Substitutions in a minibinder against an Acetivibrio Tox-REase-5 domain protein

The target was a Tox-REase-5 domain-containing protein from Acetivibrio straminisolvens, and the sequence used may represent just one domain of it.

Target sequence: VGENRVLVHNANKYVKGTSKTLSGRWGDVNESMSDLSRAYQKQITGREGQAFLQNSVKFDGMKNGRLIEAKGSYNNFIDKNTGEFYDWFMGKQSLIDQAKRQIAASEGAPIDWYFMDEASMNATKSLFQDANINGINFIYEPLK

Starting binder, 72 residues: MSPRDRRTMASMREALENVVREGDIPLAMQMVRELVELYAGNPAVLRALGEALEAMGNEDLQRAYREARAAQ

Co-folded model of the target and the binder:
């Protein structure tokens, strides 16, 4: 696996205003996921069977110095009356833990979490507000 | 069961029914295992869960329930 460092080739020309070089690298991964989740990840990251590995943490992708995560639907675990995850949904802690790991691994780079489903995005926002998680940008982009 | 427990059971049952309806049986089985673990100290909720799973009629979910309960 080669290095993904823009600075090696002409990054000084890119640095003016926007681009950052990340320490991570693209790598092959073998992840179990539904067909829907796989399609969405490909839509968001442009890749299949690969992840961006930085400081021993996997991100679904990387684009223009930004770290990317593609999230499918959590609708079955959201209380329609409140818009929040049900108290019994154990995946809440998994989401919190993942965000903390990614923030710790980011070296200050922005992290974008894309959701195919707006209710899932809003429930995750609420969860992170309650948990005081302040390093994730939320983006709603429906599956095409 | 308390009114809170009743609301909890209703929401768990609805979520399980939806996941089964969508055809994701492995996820539904995982949910059952996690719920049995989460409510290990609440026999009334566990009994209600078992009854709901029987009413749903899905053999895989009933087996996941029985196996998880046996491990307690």
């Amino acid at each position: 696996v080669g290095e993904n460092r823009v600075l090696v080739h002409n990054a000084n020309k890119y640095v003016k205003g926007t681009s950052k070089t990340l320490s991570g690298r693209w790598g092959d991964v073998n992840e179990s996921m539904s067909d829907l989740s796989r399609a969405y990840q490909k839509q968001i990251t442009g890749r299949e069977g690969q992840a961006f590995l930085q400081n021993s943490v996997k991100f679904d992708g990387m684009k223009n110095g930004r770290l990317i995560e593609a999230k499918g639907s959590y609708n079955n675990f959201i209380d329609k009356n409140t818009g929040e995850f049900y108290d019994w949904f154990m995946g809440k802690q998994s989401l919190i833990d993942q965000a903390k790991r990614q923030i710790a691994a980011s070296e200050g780079a922005p992290i974008d979490w894309y959701f195919m489903d707006e209710a899932s995005m809003n429930a995750t926002k609420s969860l992170f507000q309650d948990a005081n998680i302040n390093g994730i940008n939320f983006i709603y982009e429906p599956l095409k | 069961m308390s009114p809170r427990d009743r609301r909890t059971m209703a929401s768990m049952r609805e979520a399980l029914e939806n996941v089964v309806r969508e055809g994701d049986i492995p996820l539904a089985m995982q949910m059952v295992r996690e719920l049995v673990e989460l409510y290990a100290g609440n026999p009334a909720v566990l009994r209600a869960l078992g009854e709901a799973l029987e009413a749903m009629g899905n053999e895989d979910l009933q087996r996941a329930y029985r196996e998880a309960r046996a491990a307690q």

The site on the target consisted mostly of loop residues, including Asn76, Phe77, Tyr86 and Trp88, together with Met90 in a helix. The binder faced it with its first two helices. All structures and outcomes below are unverified predictions from a structural model, not measurements. Each variant carried one substitution in the binder and was compared with the incumbent, the best design up to that point.

Variant 1. In a word, the prediction for Ala15Lys was worse, and by a large margin. The binder's Ala15, in helix 1, had rested against the target's Trp88. With lysine there, the model could not place the binder with confidence, so no new contacts could be read. A long, charged side chain probably did not fit where a methyl group had met the indole ring. The starting design remained the incumbent.

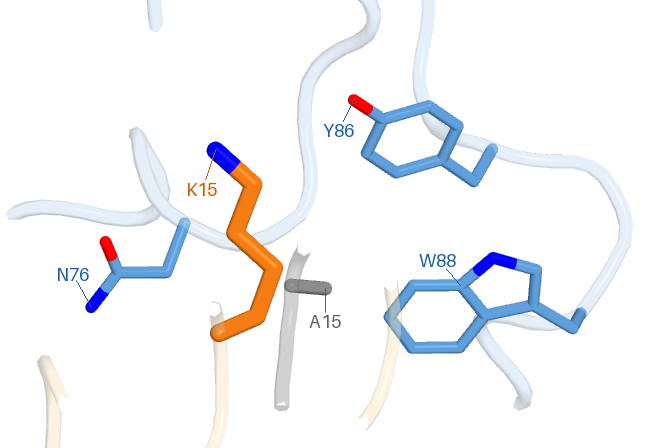
Ala15Lys near the target's Asn76, Tyr86 and Trp88, with the old side chain in gray, the new one in orange and target residues in blue. These views use one predicted model apiece and draw its polar contacts as dashes; the description keeps to bonds found in a majority of the models.

Variant 2. The computed binding outcome for Ala15Met, relative to the incumbent, was a large loss. Again the alanine's contact with the target's Trp88 gave way to a complex with no reliable arrangement. Methionine is uncharged and often suits aromatic neighbors, so charge alone could not account for both results. Lack of room at this helix 1 position was the simpler inference, and alanine stayed.

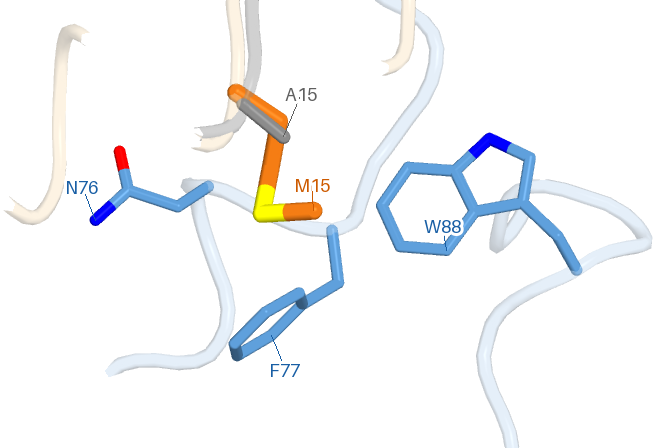
Ala15Met, laid onto the earlier design's pose, with the target's Asn76, Phe77 and Trp88.

Variant 3. With Leu27Arg, the binder was predicted to grip the target far worse. Leu27, in helix 2, had lain against the target's Phe77, whereas the arginine variant found no dependable binding position. Trading a compact hydrocarbon for a long, charged side chain may have spoiled that nonpolar contact or disturbed the binder's own helices. Leucine was retained.

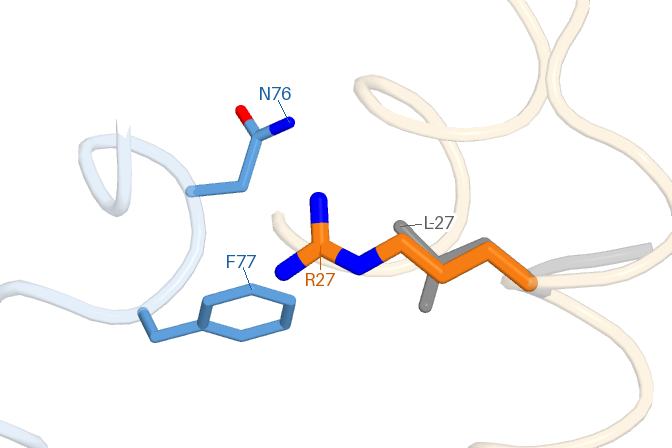
Leu27Arg, laid onto the earlier design's pose, with the target's Asn76 and Phe77.

Variant 4. Asn18Ser could be summed up as worse for predicted binding. The binder's Asn18, in helix 1, had only grazed the target's Asn76, while serine formed a hydrogen bond to it. The contacts therefore did not explain the loss, although they showed that an added hydrogen bond need not improve a design. The substitution was dropped.

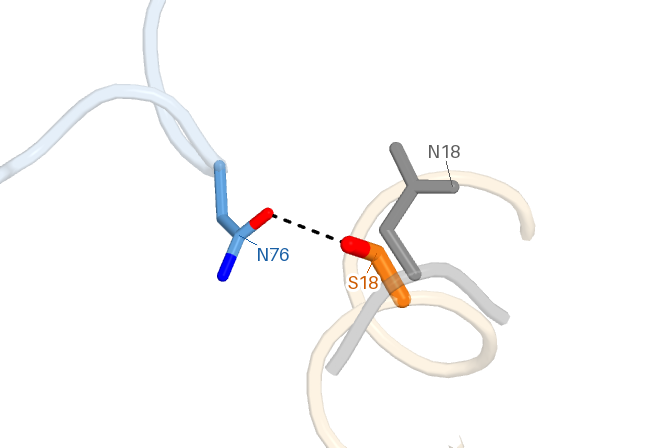
Asn18Ser beside the target's Asn76.

Variant 5. Against the incumbent, Glu22Ile came out as a loss in modelled binding. Glu22, in helix 1, had been hydrogen-bonded to the target's Asn76, and isoleucine kept no consistent contact with the target. A carboxylate can accept a hydrogen bond from an asparagine amide, which a hydrocarbon cannot do, so losing that link was the likely cost. Glutamate stayed.

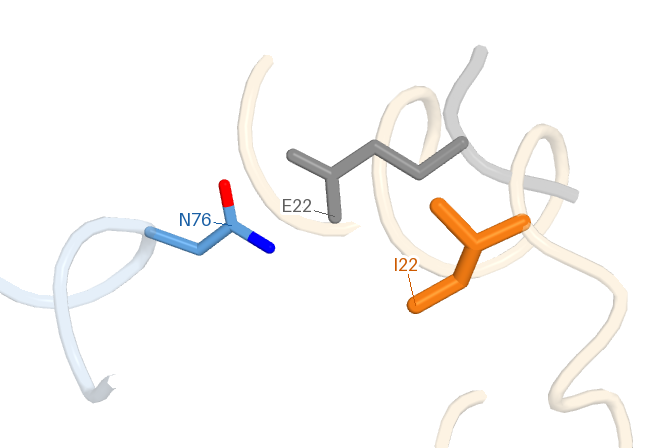
Glu22Ile with the target's Asn76.

Variant 6. Carrying Thr8Trp, the binder was expected to hold the target less well. Thr8, in helix 1, had only brushed the target's Trp88, and the new tryptophan settled against it. Two aromatic rings in contact might have seemed favorable, and the contacts gave no clear reason for the decline. The bulky ring may have been awkward to accommodate, and it was not kept.

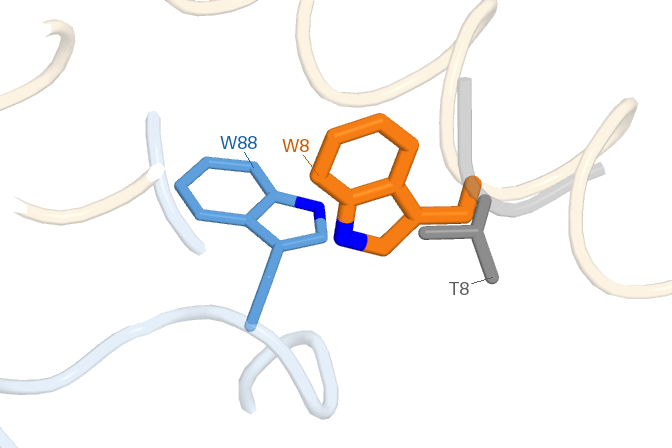
Thr8Trp beside the target's Trp88.

Variant 7. The word for Ser11Thr, as predicted, was neutral. The binder's Ser11, in helix 1, had sat against the target's Tyr86 and hydrogen-bonded to its Trp88, and threonine did both as well. The hydroxyl group was preserved, and the extra methyl apparently made little difference. With no clear gain, the incumbent kept its serine.

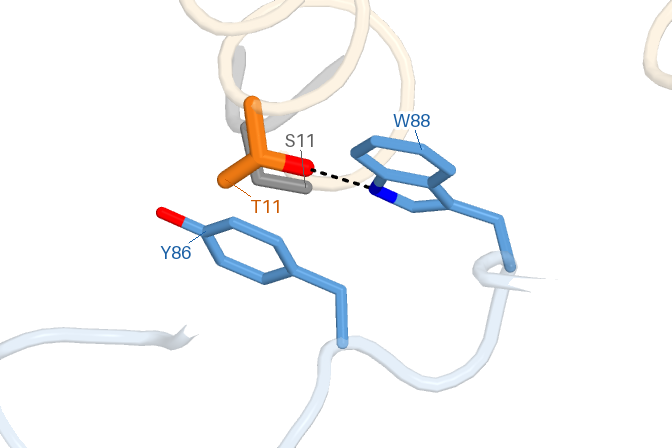
Ser11Thr with the target's Tyr86 and Trp88.

Variant 8. For Ser11Gly, the modelled binding outcome was a loss. Glycine lost the serine's hydrogen bond to the target's Trp88 and made only glancing contact with that residue and Tyr86. Elsewhere, the binder's Arg4 gained a salt bridge to the target's Asp87, which evidently did not compensate. Removing the small polar side chain probably loosened the fit, and glycine also tends to destabilize helices. Serine remained.

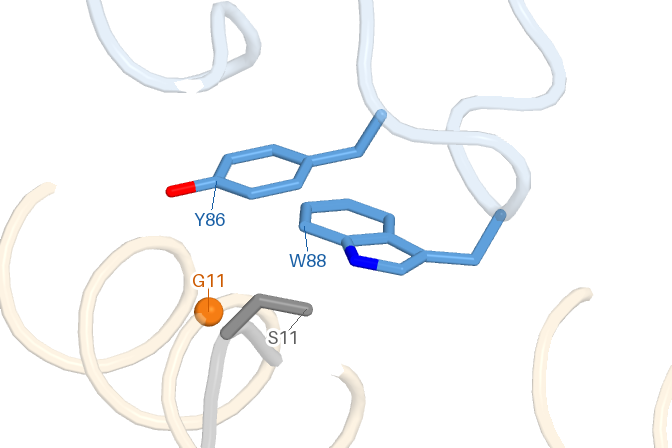
Ser11Gly with the target's Tyr86 and Trp88.

Variant 9. With Glu34Asn, the binder was predicted to grip the target better. Glu34, in helix 2, had leaned on the target's Met90, and asparagine kept that contact, so the pairing alone did not explain the gain. A shorter, neutral amide may have been easier to place beside the nonpolar methionine than a carboxylate, which is costly to shield from water. This variant became the incumbent, and Asn34 was carried forward.

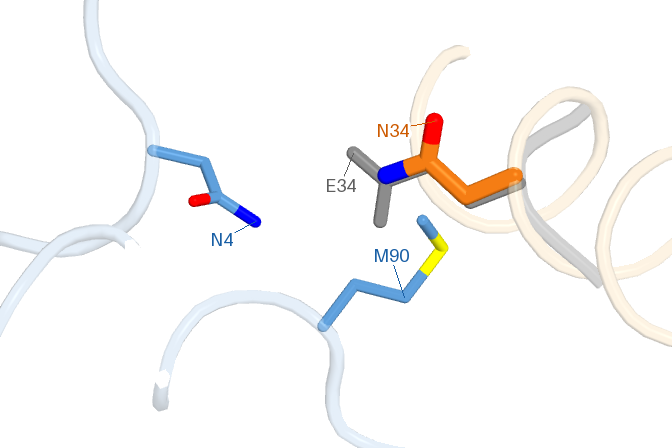
Glu34Asn with the target's Asn4 and Met90.

Variant 10. Put briefly, the prediction for Asn18Tyr was far worse. In the new incumbent, the binder's Asn18 was hydrogen-bonded to the target's Asn76. With tyrosine at this helix 1 position, the placement of the whole binder became uncertain. The ring may have been too large, but since the smaller serine had also lost ground, the position seemed to favor asparagine's particular length and shape. Asparagine was retained.

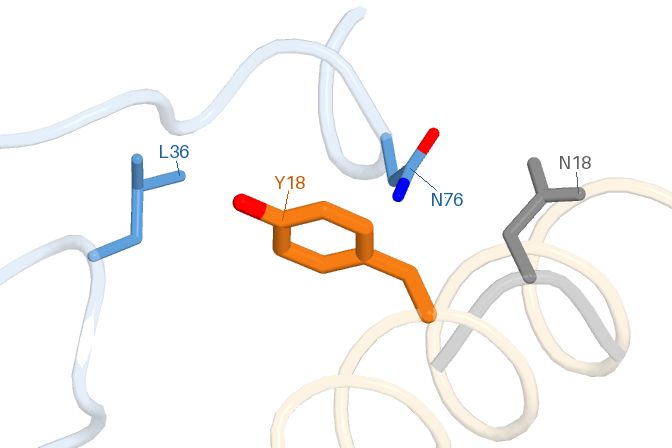
Asn18Tyr with the target's Leu36 and Asn76.

Variant 11. Set against the incumbent, Leu38Glu was a large loss in computed binding. Leu38, in helix 2, had nestled against the target's Trp88 and Met90. Glutamate lost the tryptophan and scarcely reached the methionine, although the binder's Thr8 now lay against Trp88. A charged group was probably a poor substitute for leucine on this hydrophobic patch, and it was discarded.

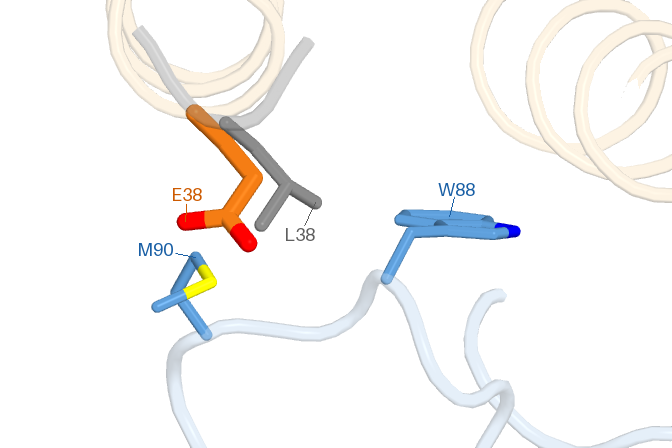
Leu38Glu with the target's Trp88 and Met90.

Variant 12. With Leu38Phe, the modelled grip on the target was worse. Phenylalanine kept the leucine's contacts with the target's Trp88 and Met90 and extended to its Asp87. The setback was smaller than with glutamate, consistent with a preference for nonpolar side chains here. The broad, flat ring may nevertheless have fitted less well than branched leucine, which stayed.

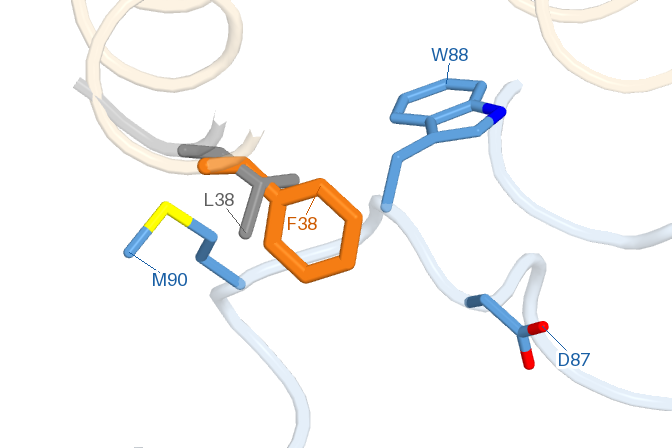
Leu38Phe with the target's Asp87, Trp88 and Met90.

Variant 13. In a word, predicted binding for Ser11Glu was worse. Glutamate kept the serine's contact with the target's Tyr86 and its hydrogen bond to Trp88, and also pressed against Trp88, but it brought a negative charge close to the target's Asp79. Within the binder, Met31 and Leu35 lost their contacts with Trp88, while Thr8 gained one and Leu27 met the target's Phe77. Repulsion and a shifted fit were both plausible causes. Together with the threonine and glycine results, this suggested that position 11 favored a small, uncharged side chain bearing a hydroxyl. Serine was kept.

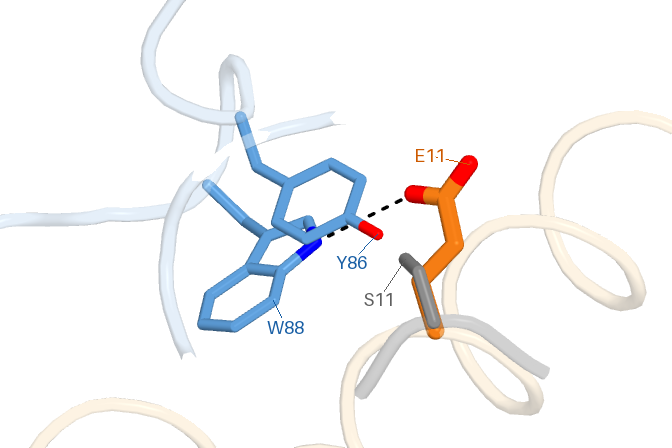
Ser11Glu with the target's Tyr86 and Trp88.

Variant 14. The predicted outcome for Ala15Pro, compared with the incumbent, was a large loss. Proline touched the target's Trp88, as alanine had, and also its Asn76. The binder's Leu27 gained contact with the target's Phe77, but its Leu35 came away from Trp88. Proline lacks the backbone amide hydrogen that a helix uses, so it may have distorted helix 1. Like lysine and methionine, it was also larger than alanine, which remained in place.

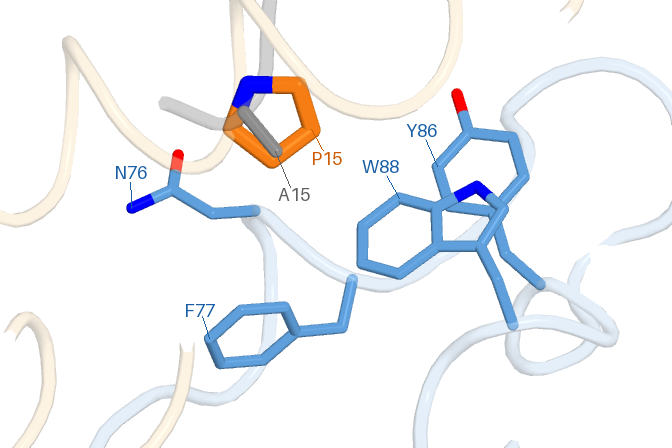
Ala15Pro with the target's Asn76, Phe77, Tyr86 and Trp88.

Variant 15. With Leu27Trp, the binder was expected to grip the target less well. In this incumbent, Leu27 of helix 2 only skimmed the target's Phe77, whereas tryptophan made fuller contact with it. That change did not explain the loss. Since arginine had also fared poorly, the position may have had little tolerance for side chains larger than leucine. The incumbent was unchanged.

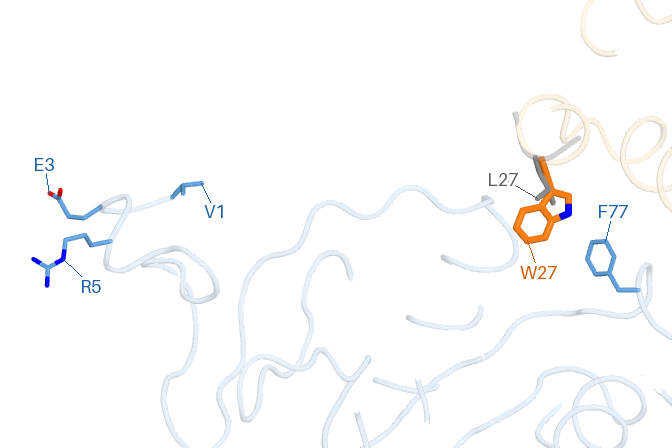
Leu27Trp with the target's Val1, Glu3, Arg5 and Phe77.

Variant 16. The one-word summary of Leu35Val was worse, as modelled. Leu35, in helix 2, had rested on the target's Trp88, while valine held no lasting contact with the target. Valine is also nonpolar but is one carbon shorter, and it probably could not reach the indole ring. Leucine was retained.

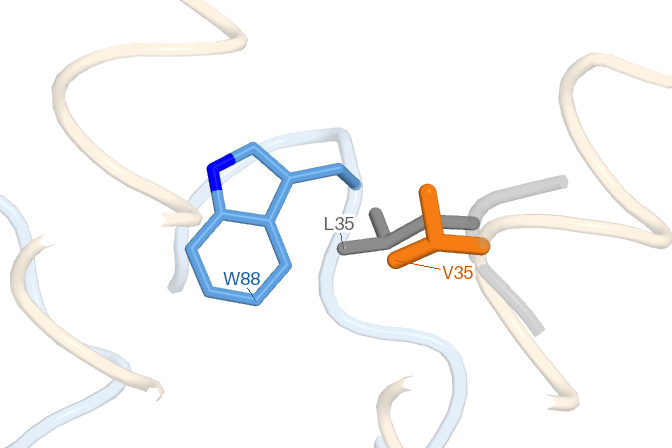
Leu35Val with the target's Trp88.

Variant 17. For Met12Ile, the computed binding outcome relative to the incumbent was a gain. At this helix 1 position, both methionine and isoleucine lay against the target's Trp88. In addition, the binder's Val19 came into contact with the target's Phe77. The branched, less flexible isoleucine may have seated the helix more snugly while preserving the hydrophobic contact. Ile12 was carried forward alongside Asn34.

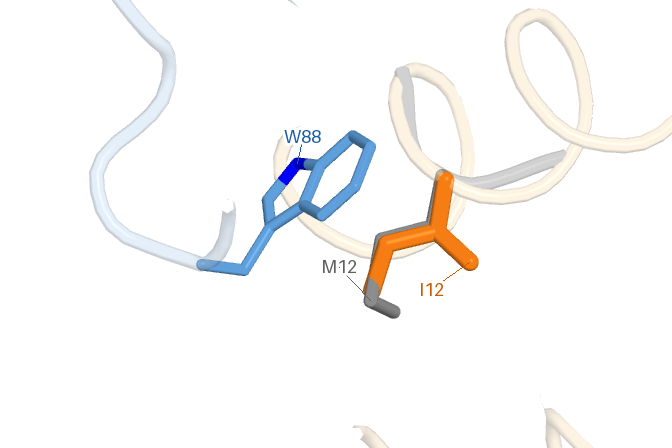
Met12Ile beside the target's Trp88.

The best design overall was variant 17, which combined Glu34Asn and Met12Ile. It was predicted to bind far better than the starting design, and its interface was modelled with confidence.

Final binder sequence: MSPRDRRTMASIREALENVVREGDIPLAMQMVRNLVELYAGNPAVLRALGEALEAMGNEDLQRAYREARAAQ

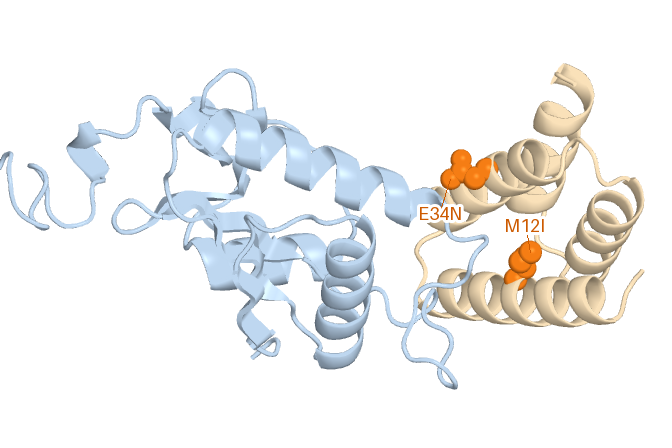
The whole final complex, with the target in pale blue, the binder in pale orange and the side chains that differ from the start as orange spheres.

The predictions favored a binder built around the target's Trp88. In the final design, the binder's Ile12, Ala15, Met31, Leu35, Leu38 and Tyr39 surrounded that residue with largely nonpolar surface. Size mattered as well as chemistry: alanine was preferred at position 15, isoleucine over methionine at 12, and leucine at 35 and 38. The binder's Val19 and Met31 covered the target's Phe77, though neither they nor Tyr39 were varied. Beside the target's Met90, the predictions favored the binder's Leu38 and a neutral asparagine over glutamate at position 34.

The favored polar contacts were a serine or threonine at binder position 11, lying against the target's Tyr86 and hydrogen-bonding to its Trp88, and a glutamate at position 22 hydrogen-bonding to the target's Asn76. Asparagine at binder position 18 and leucine at 27 were best left as they were. The predictions argued against larger side chains or proline at position 15, the charged replacements tried at 11, 27 and 38, shortening at 11 or 35, and bulky aromatics at 8, 18, 27 and 38, even where these added contact with the target.